Researcher: The target is a DUF952 domain-containing protein from Brevibacillus: MSLIVKTSNHSQWAEAQRTESIHFESLDTEGFIHCSTPAQVEAVLNKLYRGRNDILLLLLDESKVTAEIKYEQAKNGQLYPHIYGPLNLDAVVKTAAVLPDAEGNFHIDPETLTQDVI

The starting minibinder is: QLNISEKDLDEFRNFFAESSASRDLIEELGDYAKVYATAYAAFKEYLKGGLTKKELAELLEKRFEELKKAQ

Structure prediction before any mutation:
Amino acid sequence: MSLIVKTSNHSQWAEAQRTESIHFESLDTEGFIHCSTPAQVEAVLNKLYRGRNDILLLLLDESKVTAEIKYEQAKNGQLYPHIYGPLNLDAVVKTAAVLPDAEGNFHIDPETLTQDVI
Amino acid sequence: QLNISEKDLDEFRNFFAESSASRDLIEELGDYAKVYATAYAAFKEYLKGGLTKKELAELLEKRFEELKKAQ
Repeated sequence: MSLIVKTSNHSQWAEAQRTESIHFESLDTEGFIHCSTPAQVEAVLNKLYRGRNDILLLLLDESKVTAEIKYEQAKNGQLYPHIYGPLNLDAVVKTAAVLPDAEGNFHIDPETLTQDVI
Repeated sequence: QLNISEKDLDEFRNFFAESSASRDLIEELGDYAKVYATAYAAFKEYLKGGLTKKELAELLEKRFEELKKAQ
């Protein structure tokens, strides 16, 4: 199983459960949804989401995502997964709430970014 | 005083984090606070009305180029 991660928040996920759909601004403005690999998540949180107390990570089974996924290079040279279309909710196999430390820095336990074994 | 509602601030936070232009400039300048403040000002213009989200993205890029040149 190949996992990719969408950084979301509790409010966004709660609304998605009620409406059975989830909206991301970049799909409207740029044509795709920003995702990260598990190895990229901690750096993304500390760069873009510093000090946020509302973060909910959506772990996606890449094979269940119905829209096209392209791995595209960012300015830092790394390839990031981008979803070119709406995210189907049944691709979400795990959610994980994460909190920063007192200084606003995230330290993500690798087990947080794995699917639980049944 | 705050010029926007809590709901509008949440929308800005999501817009900012979802913006490729914001992500790229933070990486280039290493200064989250300057990029955040510049993007916030552009978002406040958008909240006044008269701009589409596409036009907001264009305004943001213009403001980001100005920020880069001021460095």

Modeller: All the structures and effects on binding discussed here are computed, not measured.

Researcher: What does S20A do to the binder?

Modeller: Predicted binding is weaker, so the starting design remains the reference. Ser20, in helix 2, hydrogen-bonds to the target's Glu30 and His34. The variant has no reliable pose, but losing the serine hydroxyl probably removes part of that network.

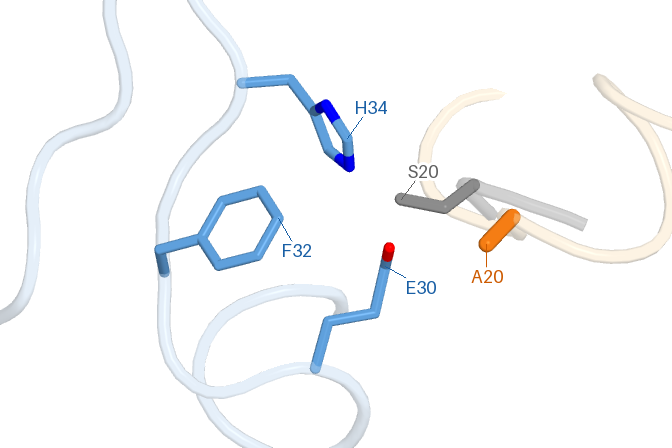
S20A near target Glu30, Phe32 and His34, with the old side chain gray, the new one orange and target residues blue. Only one of the repeated predictions is pictured each time, with dashes for its possible hydrogen bonds; a bond that most other predictions lack is treated as absent in the text.

Researcher: And Y32F, in helix 3?

Modeller: It strengthens predicted binding and becomes the reference. Both rings rest against target Leu48, so the contacts show no clear cause. A ring without a hydroxyl may better suit this nonpolar neighbor.

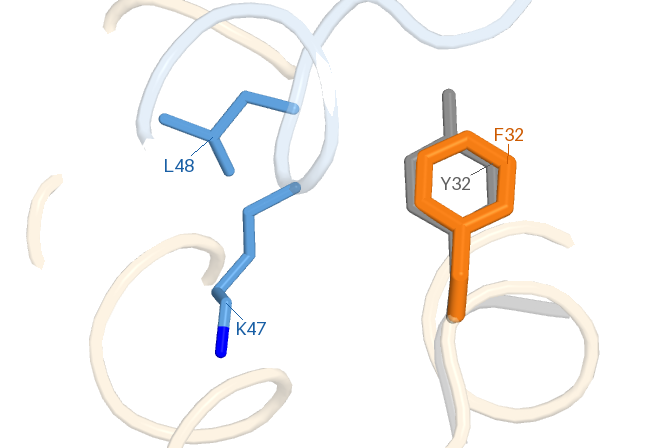
Y32F beside target Lys47 and Leu48.

Researcher: What about R23S, in helix 2?

Modeller: Predicted binding is much weaker. Arg23 lies against target His34 and Leu48, despite the like charge of target Lys6 nearby. The variant's placement is uncertain, but serine may be too short to fill that space.

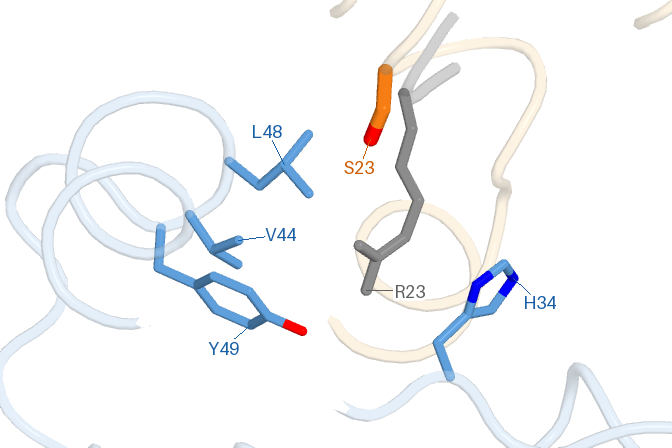
R23S overlaid on the reference pose, near target His34, Val44, Leu48 and Tyr49.

Researcher: How does E27K+E28M fare?

Modeller: It weakens predicted binding sharply and leaves no dependable pose. In helix 2, Glu27 forms a salt bridge with target Lys47, and Glu28 with target Lys75. Reversing one charge and removing the other probably costs both attractions, though neither substitution is isolated.

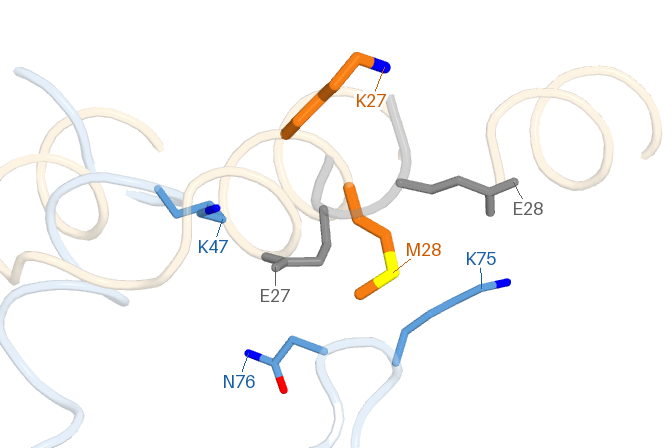
E27K+E28M overlaid on the reference pose, near target Lys47, Lys75 and Asn76.

Researcher: And I26M, in the same helix?

Modeller: Predicted binding is much stronger, making this the new reference. Like isoleucine, methionine contacts target Lys47. Elsewhere, binder Phe16 gains packing against target Leu48, and binder Glu27 a hydrogen bond to target Asn76. The flexible, unbranched side chain may let its neighbors settle closer.

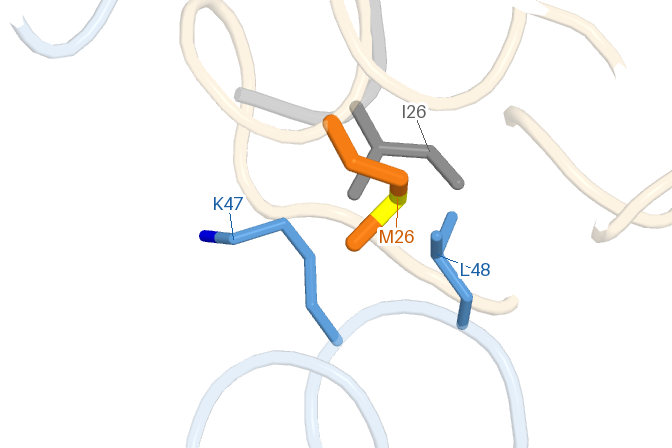
I26M beside target Lys47 and Leu48.

Researcher: What comes of R13K+E58K?

Modeller: Stronger predicted binding, and both are kept. Arg13, in helix 1, presses against target Arg52, bringing like charges together. Lys13 retains the packing and adds a backbone hydrogen bond, perhaps with less repulsion. Position 58, in helix 4, has no lasting target contact either way, but its contribution cannot be excluded.

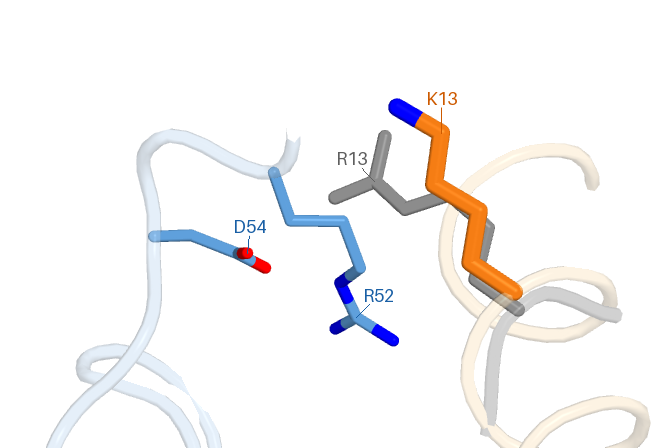
R13K beside target Arg52 and Asp54.

Researcher: What about E18W+E27N?

Modeller: Predicted binding becomes far weaker. Glu18, in helix 1, has a salt bridge to target Lys6 and a hydrogen bond to target Ser26, while binder Glu27 pairs with target Lys47. Both charges disappear, and tryptophan may crowd a polar site, though the variant cannot be placed reliably.

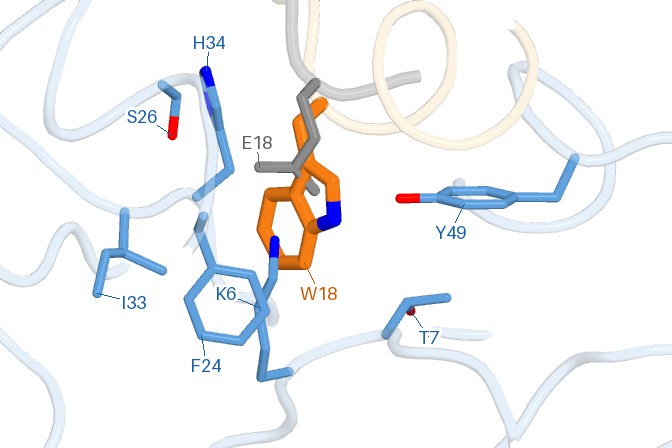
E18W overlaid on the reference pose, with target residues including Lys6, Phe24, Ser26 and His34.

Researcher: And E28R+K53Q?

Modeller: This pair gives much weaker predicted binding, with an uncertain pose. Glutamine cannot maintain the salt bridge from Lys53, in helix 4, to target Glu25. Binder Glu28 only grazes target Lys75 in this reference, but arginine there could repel it. Either change could be responsible.

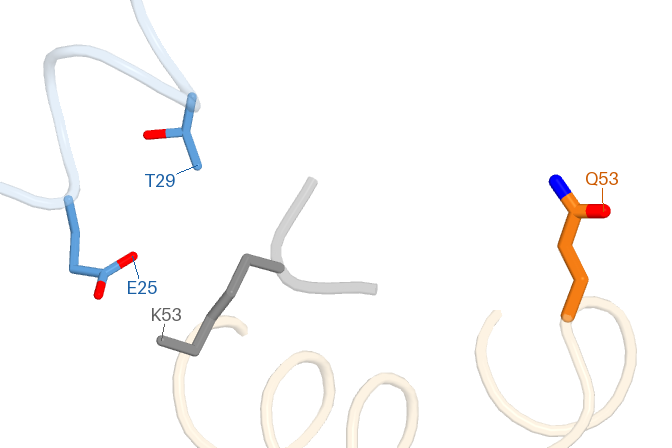
K53Q overlaid on the reference pose, near target Glu25 and Thr29.

Researcher: What happens with S22A+R23Q+Y40F?

Modeller: Predicted binding is stronger, and all three join the reference. Gln23 still reaches target Leu48, losing arginine's contacts with target His34 but also its like charge near Lys6. Given R23S, length may matter more than charge here. Position 22 still only brushes Leu48, and position 40, in helix 3, makes no steady contact before or after.

Binder Glu18 also trades its Lys6 salt bridge and Ser26 hydrogen bond for packing against target Phe24 and hydrogen bonds to the backbone of target Glu25 and Ser26. No single substitution can take the credit.

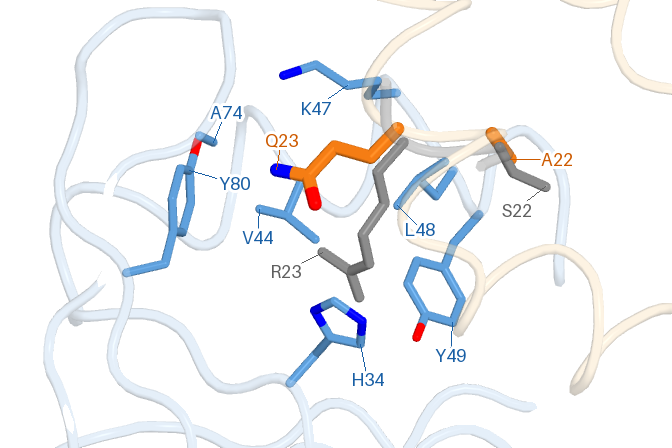
S22A+R23Q, with target residues including His34, Lys47, Leu48 and Tyr49.

Researcher: How about N14D+E18L+S19D?

Modeller: Predicted binding weakens greatly, and no trustworthy pose emerges. Asn14, in helix 1, hydrogen-bonds to target Asn9 and Arg52, and aspartate lacks its side-chain donor. Leucine cannot make Glu18's side-chain hydrogen bonds. Loop residue Ser19 skims target Glu30, which might repel an aspartate. Any of these could contribute.

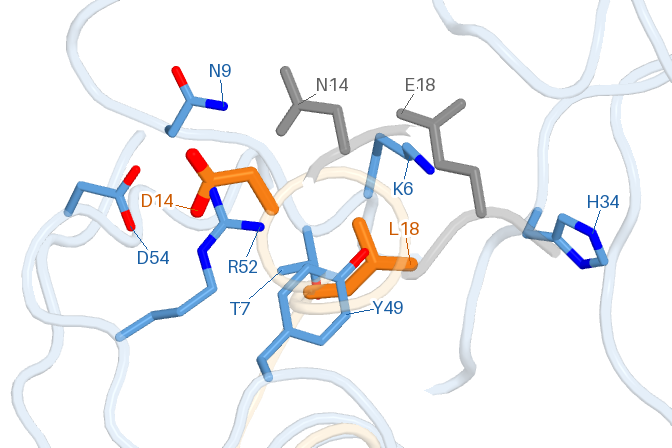
N14D+E18L overlaid on the reference pose, with target residues including Lys6, Asn9, His34 and Arg52.

Researcher: What does K13Y do?

Modeller: It makes predicted binding much weaker. Tyrosine still lies against target Arg52, but the backbone hydrogen bond is gone. A rigid ring may disturb the geometry that a flexible lysine allows.

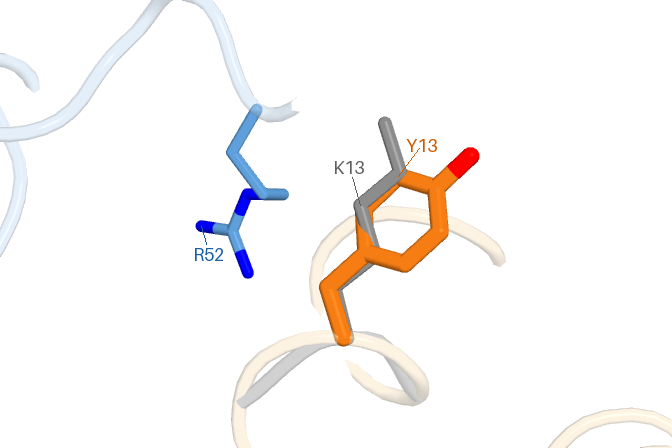
K13Y beside target Arg52.

Researcher: And A22M, in helix 2?

Modeller: Predicted binding is far weaker. Methionine, like alanine, hardly engages target Leu48. Binder Glu18 regains its salt bridge to target Lys6 but stops packing against target Glu25, and binder Glu28 loses the bridge it now makes to target Lys75. The added bulk may shift how the helices sit.

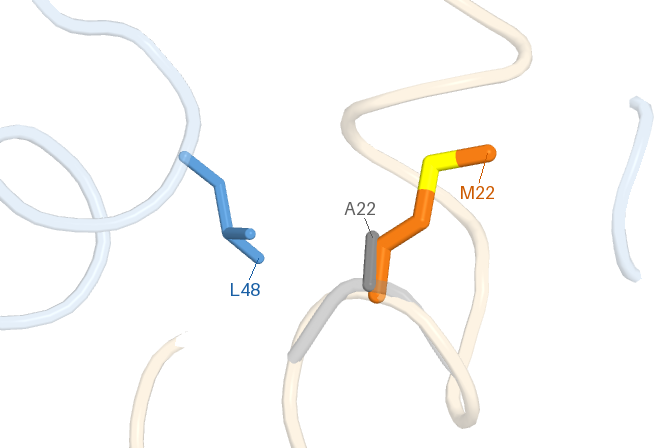
A22M beside target Leu48.

Researcher: What about A22P?

Modeller: That also gives much weaker predicted binding, with no reliable pose. Alanine has little target contact to lose, so the likelier cause is distortion of helix 2: proline restricts the backbone and lacks the amide hydrogen used in helical bonding.

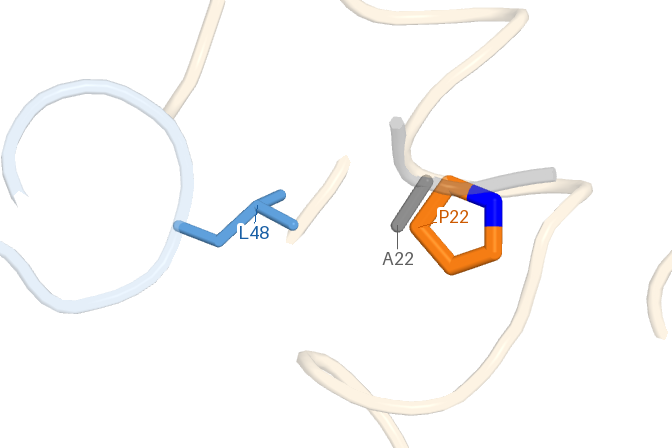
A22P overlaid near target Leu48.

Researcher: How does F15Y+F16Y+D24S compare?

Modeller: Predicted binding is weaker than for the reference. The partners stay the same: position 15 brushes target Glu25, 16 rests on target Leu48, and 24 meets target Lys75. Binder Glu18, however, gains contacts with target Lys6 and Ser26 while losing those with Phe24 and the Glu25 backbone. The contacts don't single out a cause.

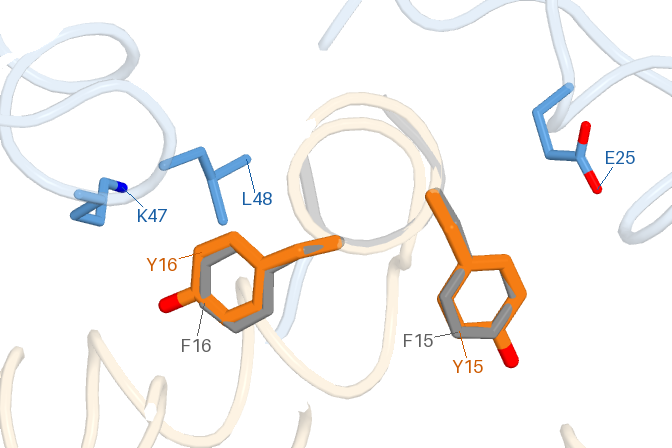
F15Y+F16Y beside target Glu25, Lys47 and Leu48.

Researcher: And L67Y, in helix 4?

Modeller: It weakens predicted binding. Neither residue touches the target consistently, so the contacts leave this unexplained.

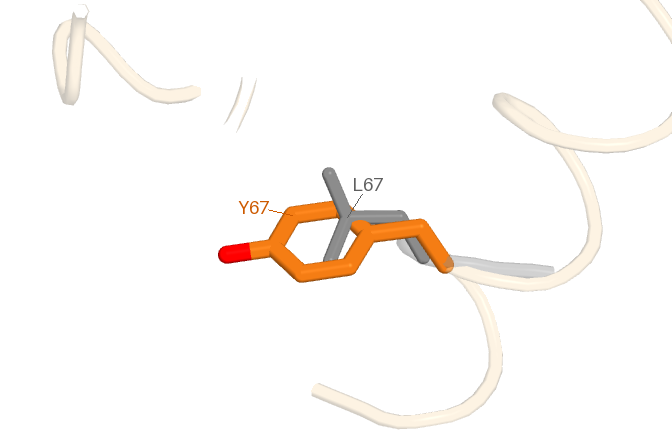
L67Y, with no target residue close enough to be drawn.

Researcher: What about S19E+A22F?

Modeller: Predicted binding is much weaker, and the pose is uncertain. Ser19 and Ala22 have only glancing contacts with target Glu30 and Leu48, respectively. Glutamate may repel Glu30, and phenylalanine may be too bulky, as A22M suggests, but their effects cannot be separated.

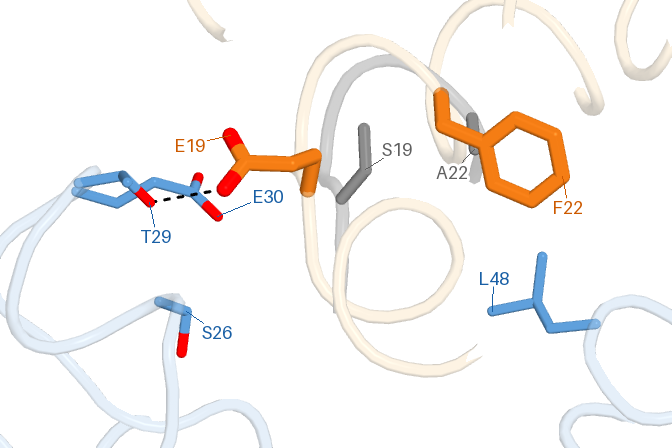
S19E+A22F near target Ser26, Thr29, Glu30 and Leu48.

Researcher: Which design comes out best overall?

Modeller: The one carrying R13K+S22A+R23Q+I26M+Y32F+Y40F+E58K, with much stronger predicted binding than the start and a confidently modelled interface: QLNISEKDLDEFKNFFAESSAAQDLMEELGDFAKVYATAFAAFKEYLKGGLTKKELAKLLEKRFEELKKAQ

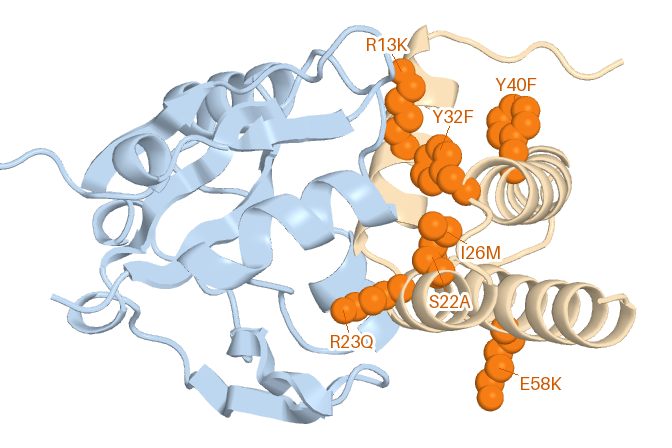
The final complex, with the target pale blue, the binder pale orange and side chains that differ from the start as orange spheres.

Researcher: So what does this target want from a binder?

Modeller: The predictions favor packing around target Lys47 and Leu48, supplied by the binder's Phe16, a long neutral Gln23 and a flexible Met26. Met26 and Phe32, which ends up against target Arg50, are the gains supported by single substitutions.

They also favor a polar network: binder Ser20 bonding to target Glu30 and His34, Glu18 to the target backbone, Asn14 to target Asn9 and Arg52, and Lys13 to that same arginine. The binder's Glu27, Glu28 and Lys53 complement target Lys47, Lys75 and Glu25, respectively. Support for those charges, and for Asn14 and Glu18, comes from combined substitutions and is less certain.

The predictions disfavor bulk or proline at binder position 22, tyrosine at 13 or 67, a short serine at 23 and loss of the hydroxyl at 20. An acid at 19 is also suspect, though it never appears alone.